# A nanobody against a Pseudomonas acyl carrier protein

A surface that mixes carboxylates with exposed hydrocarbon poses a double problem: a partner must cover the nonpolar groups while compensating any charge it shields from water. Such was the site on this acyl carrier protein from an unclassified Pseudomonas, approached here with a nanobody.

Target sequence: MDILSVELEIDRQVICVLAATLFVGRRQVEVESRLVEDLYMDSISMVEVVMALNEMFGIELSESGVEEWKTVKDICILVREMSLMR

Starting nanobody: QVQLVESGGGLVQAGGSLRLSCAASGRIPSNATFGWFRQAPGKEREIVGAIMWSSGSTYYADSVRGRVTISRDYAQNTVYLQMNSLKPEDTAVYYCAAKQRDPDRPPPGGGRVFYWGQGTQVTVSS

A model of the two together, with the target as the first chain:
């Protein structure tokens, strides 16, 4: 599987986790969606997202990386980074 | 309709330990998540950690990792924060919060409900 295909699947899985965890429609979750303003993320839902992503991808997201999250794209970039690092 | 009451705060020497409790009244749905937060004077409230009620999965902020443990007791409807190796920097008001679904509050912003306790003071002296 080439790197682009793997990254697209990671992004799709991140979007699924966000929609399920934040109780928003799948179509409302886009790469450019703002986590607080568009998806209504709060401190507990952020933790729920982190826990779900850690489990799904077998990674451990750092607090410093998570604190910089503003959009879905930020999450996708970090998860790709952590998952594809070998 | 969930009320949260924190207890167990107090004054403790640096290096000491405290166990905070968050007693929940009312029914806790299986998909609830409990969080422990703290707010030091002049600072914004920050997460300490969280526990998923049903699975027992936990999360800890980096500043406390290795020094705290969050657990729950189904029979007592209670979540605990065990804090060890306390530092003066841990001085804060500690809050328990719970997030659960509210079927009467539709999206946006609202398929889940957030409840806060009143807080308990933890003071760590050097």
């Amino acid at each position: 599987m080439d790197i682009l295909s793997v990254e697209l699947e990671i992004d799709r899985q991140v979007i699924c986790v966000l929609a399920a965890t934040l109780f928003v429609g799948r179509r409302q979750v886009e790469v450019e969606s703002r986590l607080v303003e568009d998806l209504y993320m709060d401190s507990i839902s952020m933790v729920e997202v982190v826990m779900a992503l850690n489990e799904m991808f077998g990674i451990e997201l750092s607090e410093s990386g998570v604190e910089e999250w503003k959009t879905v794209k930020d999450i996708c970039i970090l998860v790709r980074e952590m998952s594809l690092m070998r | 309709q969930v009320q949260l009451v924190e207890s167990g705060g107090g004054l403790v020497q640096a290096g000491g330990s405290l166990r905070l409790s968050c007693a929940a009244s009312g029914r806790i749905p299986s998909n609830a998540t409990f969080g422990w937060f703290r707010q030091a004077p002049g600072k914004e409230r920050e997460i300490v950690g969280a526990i998923m009620w049903s699975s027992g999965s936990t999360y800890y902020a980096d500043s406390v990792r290795g020094r705290v443990t969050i657990s729950r007791d189904y029979a007592q409807n209670t979540v605990y924060l065990q804090m060890n190796s306390l530092k003066p920097e841990d001085t804060a008001v500690y809050y328990c919060a719970a997030k659960q679904r509210d079927p009467d509050r539709p999206p946006p912003g609202g398929g889940r409900v957030f409840y806060w306790g009143q807080g308990t003071q933890v003071t760590v002296s050097s």

Both chains are numbered sequentially, without an antibody numbering scheme. Every structure and outcome below came from computer prediction, and none from experiment.

The target presented helical Ile44, Val47 and Met51, with Phe23 on a loop, among acidic Asp42, Glu48, Glu60 and Glu63. The nanobody met them with its three binding loops (CDR1 to CDR3) and part of its framework. Each step mutated the parent, meaning the best design up to that point.

## Step 1: S57Y and Y59V

The CDR2 mutations S57Y and Y59V made binding less likely, by the model. In the parent, Ser57 had grazed the target's Met51, while Tyr59 lay across Val47, Val50 and Met51. The variant could not be placed reliably. Valine may have been too short to cover that patch, although the added bulk at 57 could also have interfered.

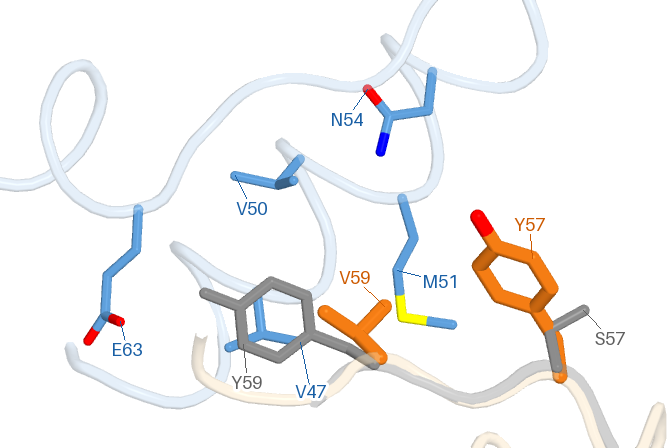
Y59V and S57Y overlaid on the parent's pose near target Val47, Val50 and Met51, with old side chains gray, new ones orange and target residues blue. Only one of the repeated predictions is pictured each time, with dashes for its possible hydrogen bonds; the text follows the consensus of the predictions, so the two can differ.

## Step 2: F114Y

F114Y, in CDR3, left the predicted chance of binding about the same, and was not kept. Tyrosine preserved phenylalanine's packing against the target's Asp42 and Ile44 and added a hydrogen bond to Asp42. However, the nanobody's Lys99 lost its salt bridge to that carboxylate, and Arg65 its bridge to target Glu60. Gains and losses may have cancelled.

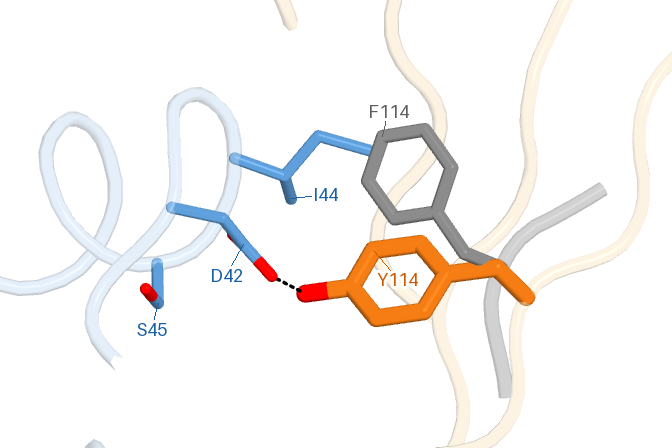
F114Y beside target Asp42, Ile44 and Ser45.

## Step 3: T33V, K99R and F114I

With T33V, K99R and F114I, the model found binding about as likely as before, so the parent stood. In CDR1, Val33 gave up threonine's hydrogen bond to the target's Glu48 and its contact with Ile44. In CDR3, Arg99 bridged both Asp42 and Glu48, where lysine had bridged only Asp42, and Ile114 touched only Ile44. Arginine's broad charged group perhaps compensated for the missing hydroxyl.

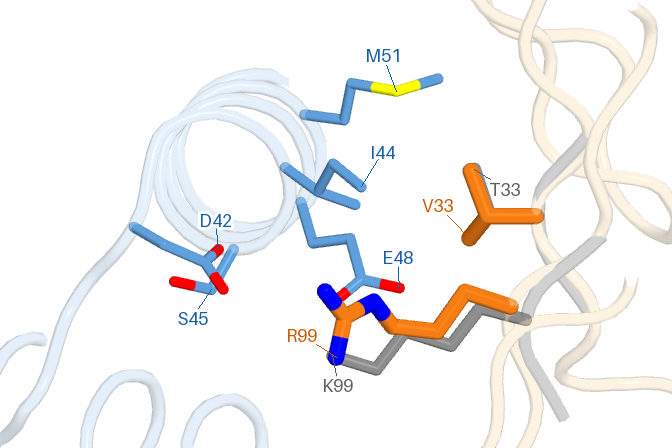
K99R and T33V near target Asp42, Ile44 and Glu48, with the parent overlaid on the new pose.

## Step 4: P108G and G111L

P108G and G111L together made the nanobody more likely to bind in the model, and this variant became the parent. Pro108 had rested against the target's Tyr40, yet neither new CDR3 residue made a lasting contact. Elsewhere, the nanobody's Lys99 gained packing against Asp42 while several other contacts lapsed. The contacts did not explain the improvement; altered loop flexibility was one possibility.

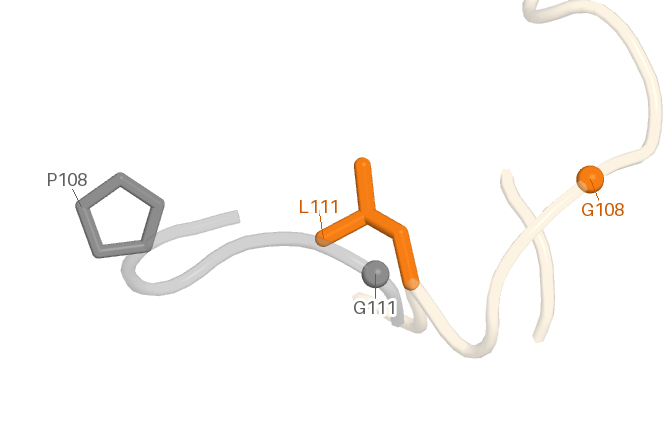
P108G and G111L, with the parent overlaid on the new pose and no target residue near enough to draw.

## Step 5: T58G, Y59W and R112L

T58G, Y59W and R112L made no appreciable difference to modelled binding and were dropped. Position 58 still only brushed the target's Met51, while Trp59 covered Val47 and Met51 and extended to Glu63. In CDR3, Leu112 kept arginine's contact with Phe23 but lost its salt bridge to Glu48. The nanobody's Lys99 took up that bridge, which may have cushioned the loss.

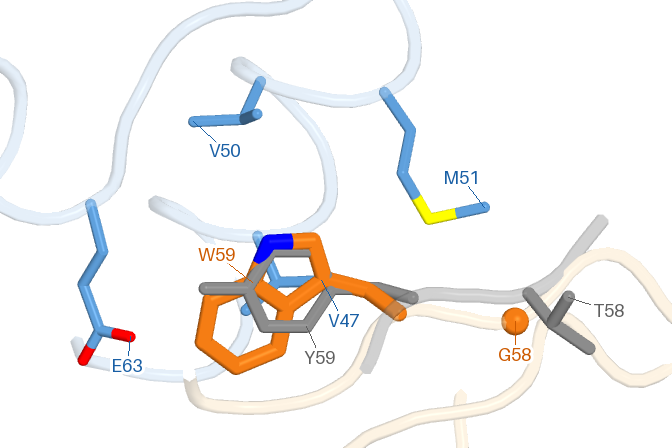
Y59W and T58G near target Val47, Met51 and Glu63.

## Step 6: T33R and R112K

The model judged a variant carrying T33R and R112K much less likely to bind. No dependable pose emerged. In the parent, Thr33 had fitted against the target's Ile44 and hydrogen-bonded to Glu48, with Arg112 bridging the same carboxylate. Both replacements were positive, so the likelier problem was shape: arginine may have crowded position 33, though lysine's part could not be separated.

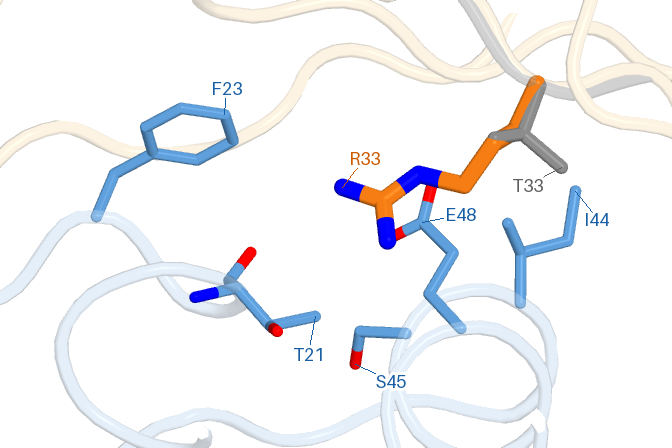
T33R overlaid on the parent's pose near target Phe23, Ile44 and Glu48.

## Step 7: Y59D and K99N

After Y59D and K99N, predicted binding became far less likely. The complex could not be modelled with confidence. Aspartate replaced the ring covering the target's Val47 and Met51 with a charge poorly suited to nonpolar neighbours, and asparagine removed the positive partner of Asp42. Either could have been costly on an already acidic surface.

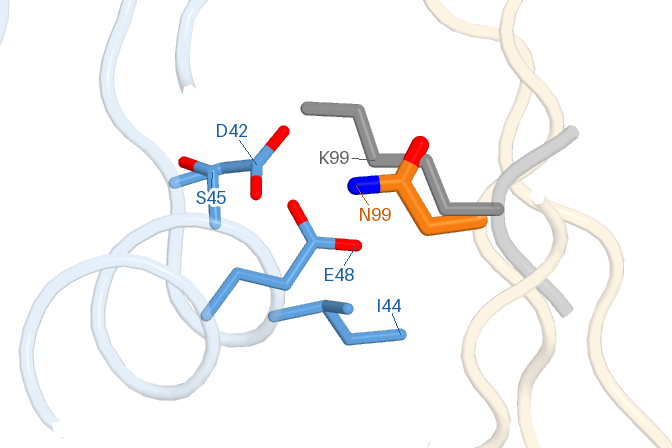
K99N near target Asp42, Ile44 and Glu48.

## Step 8: G35D, S57D and G110L

G35D, S57D and G110L sharply lowered the modelled likelihood of binding. The original residues, one in each CDR, had only skimmed the target's Ile44, Met51 and Phe23, respectively, and the variant had no trustworthy pose. Two extra carboxylates may have been repelled, or the larger side chains may have lacked room.

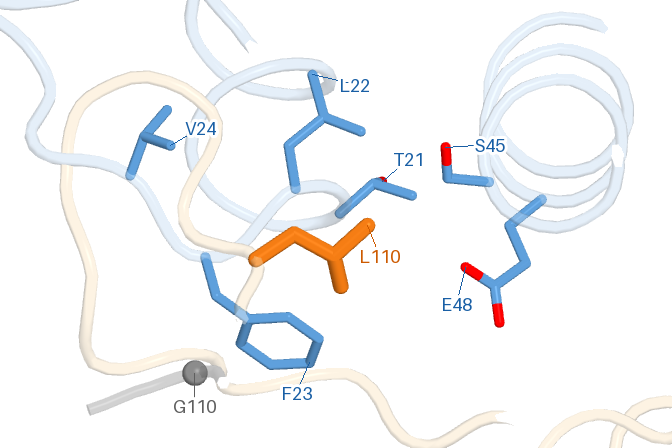
G110L overlaid on the parent's pose near target Thr21, Phe23 and Glu48.

## Step 9: F114T

F114T alone made binding much more likely, by the model, and was carried forward. Threonine traded the ring's packing on the target's Asp42 and Ile44 for a hydrogen bond to Asp42. The nanobody's Lys99 kept its salt bridge and gained contact with Ser45, while Tyr59 formed a hydrogen bond to Glu63. Unlike tyrosine in step 2, threonine may have suited this spot by leaving room for the lysine's pairing.

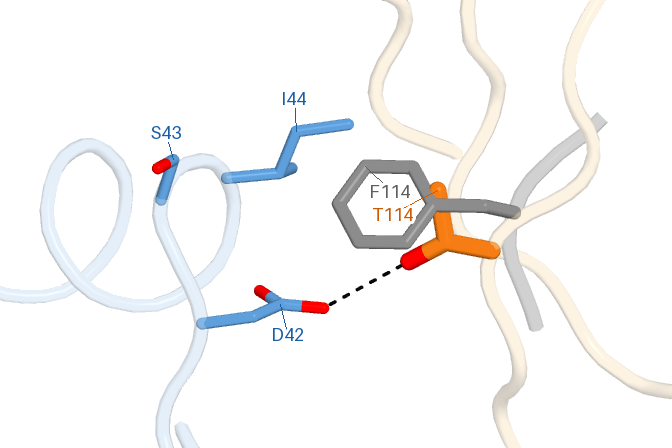
F114T beside target Asp42, Ser43 and Ile44.

## Step 10: T33L, Y59L and K99V

Combining T33L, Y59L and K99V left the nanobody far less likely to bind in the prediction. The pose shifted. Leu33 and Leu59 both found nonpolar contacts, including the target's Met51, but the hydrogen bonds to Glu48 and Glu63 disappeared. Val99 touched Ile44 with no salt bridge to Asp42, and framework Phe37 lost Ser43 and Ile44. Hydrocarbon apparently could not replace the polar pairings.

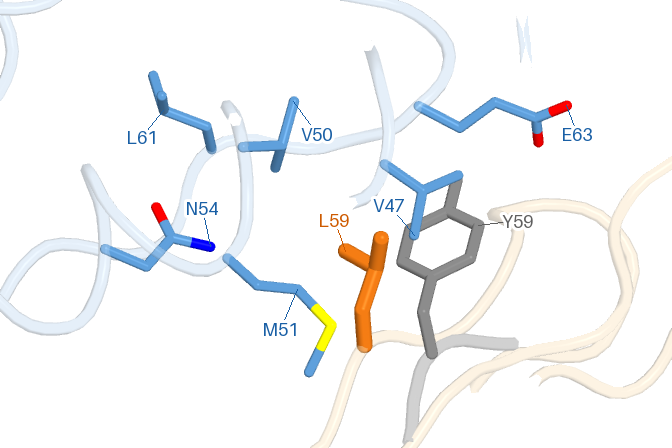
Y59L near target Val47, Val50 and Met51.

## Step 11: G110S and T114P

The modelled prospect of binding fell steeply with G110S and T114P. Ser110 lost glycine's faint contact with the target's Phe23, and the nanobody's Asn31 and Arg112 also left that ring. Pro114 touched Ile44 in place of bonding to Asp42. Since removing glycine and adding proline both restrict a backbone, either might have distorted CDR3.

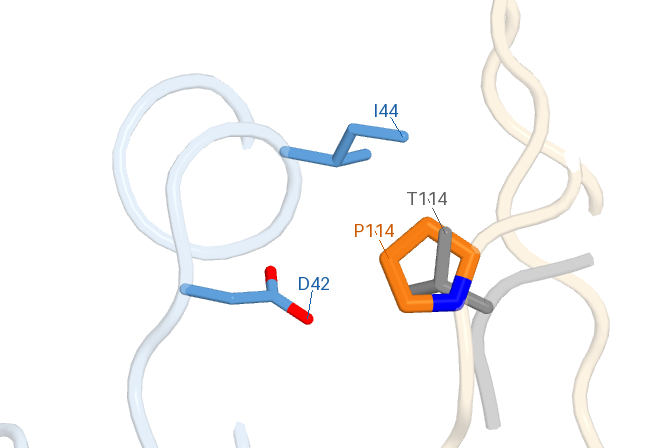
T114P beside target Asp42 and Ile44.

## Step 12: N31D and T114I

N31D with T114I was, by the model, about as likely to bind as the parent, which was retained. In CDR1, Asp31 loosened asparagine's contact with the target's Phe23 and just reached Glu48. Ile114 packed against Asp42 and Ile44 without a hydrogen bond. This suggested that threonine's hydroxyl was dispensable, although isoleucine had brought no net gain over phenylalanine among the mutations of step 3.

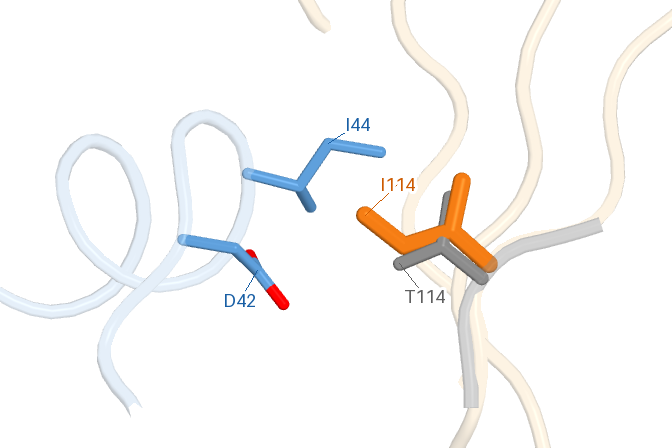
T114I beside target Asp42 and Ile44.

## Step 13: T33I, Y59N and G109Y

T33I, Y59N and G109Y yielded a design less likely to bind, according to the model. Ile33 kept its packing on the target's Ile44 and Glu48 but could not hydrogen-bond. Asn59 still touched Val47 and Met51 but lost the bond to Glu63, and Tyr109 found no stable partner. The two missing hydrogen bonds, or the smaller surface at 59, were plausible causes.

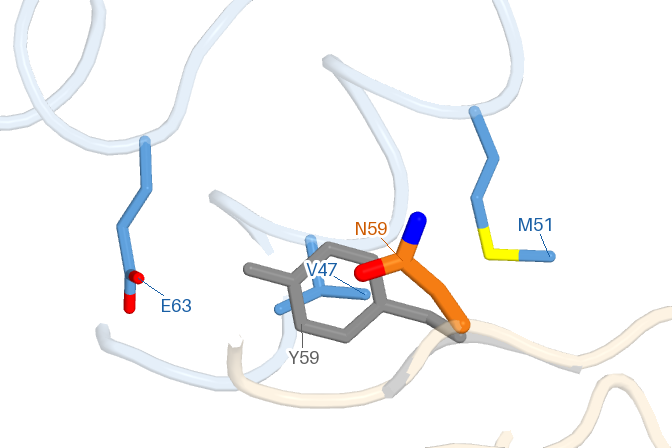
Y59N near target Val47, Met51 and Glu63.

## Step 14: K99Y

The single mutation K99Y made predicted binding much less likely. Tyrosine packed against the target's Ile44 and Glu48, but the salt bridge to Asp42 was gone. The nanobody changed position, its Thr33 leaving Ile44 and its Tyr59 losing the bond to Glu63. Taken with the arginine, asparagine and valine variants, this isolated change pointed to a need for positive charge at 99.

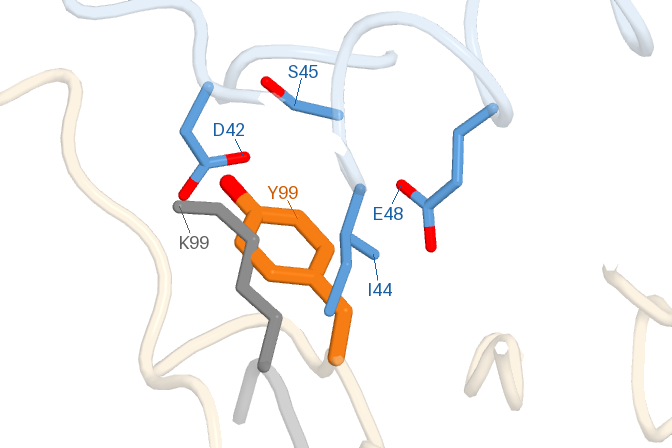
K99Y near target Asp42, Ile44 and Glu48.

## Step 15: N31D, G35A and M52R

Binding became more likely in the model with N31D, G35A and M52R, and all three entered the parent. Asp31 stayed against the target's Phe23, and Ala35 packed on Ile44, which glycine had scarcely reached. In CDR2, Arg52 preserved methionine's contact with Met51 and turned its packing on Glu48 into a salt bridge, although Thr114 lost its bond to Asp42. The methyl group and the ion pair both made chemical sense, but neither was tested alone.

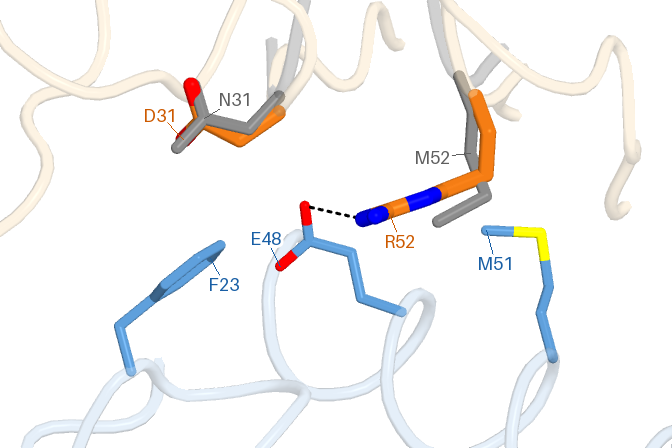
M52R and N31D near target Phe23, Glu48 and Met51.

## Step 16: G109V and G110T

G109V and G110T left the modelled likelihood of binding essentially unchanged and were not adopted. Neither CDR3 glycine had held a lasting contact in the parent. Val109 made none either, while Thr110 packed against the target's Phe23. That extra contact at the edge of the site apparently added little.

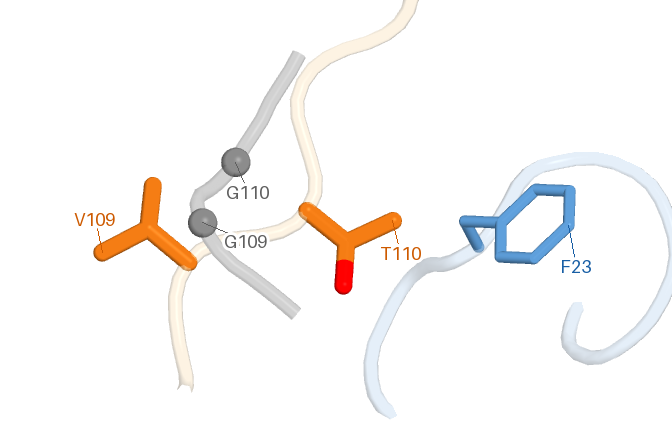
G110T and G109V near target Phe23.

## The resulting design

The best design came from step 15 and carried N31D, G35A, M52R, P108G, G111L and F114T. By the model, it was far more likely to bind than the starting nanobody, and its interface was predicted with confidence.

Final sequence: QVQLVESGGGLVQAGGSLRLSCAASGRIPSDATFAWFRQAPGKEREIVGAIRWSSGSTYYADSVRGRVTISRDYAQNTVYLQMNSLKPEDTAVYYCAAKQRDPDRPPGGGLRVTYWGQGTQVTVSS

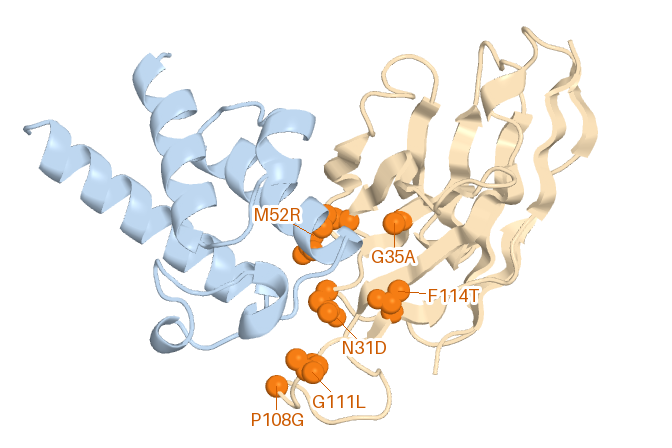
The final complex, with the target pale blue, the nanobody pale orange and side chains differing from the start as orange spheres.

## What this target wants from a binder

The predictions favored nonpolar cover for the target's helix, with positive partners for the neighbouring carboxylates. The clearest requirement was a cation at nanobody position 99, paired with target Asp42: lysine served, and arginine was tolerated. Target Glu48 was met by Arg52, Arg112 and the small hydroxyl-bearing Thr33, though Arg112 proved replaceable in one combination.

The nanobody's Ala35 and framework Phe37 covered target Ile44, and its Ile47 met Val47. Position 59, over target Val47, Val50 and Met51, appeared to prefer a large aromatic, although it was never mutated alone. At 114, threonine was strongly favored over phenylalanine, perhaps for its compactness, since its hydrogen bond did not persist.

The predictions argued against neutral residues at 99 and, less certainly because mutations came in groups, against non-aromatic residues at 59, side chains larger than threonine or valine at 33, aspartate at 35 or 57, and proline at 114.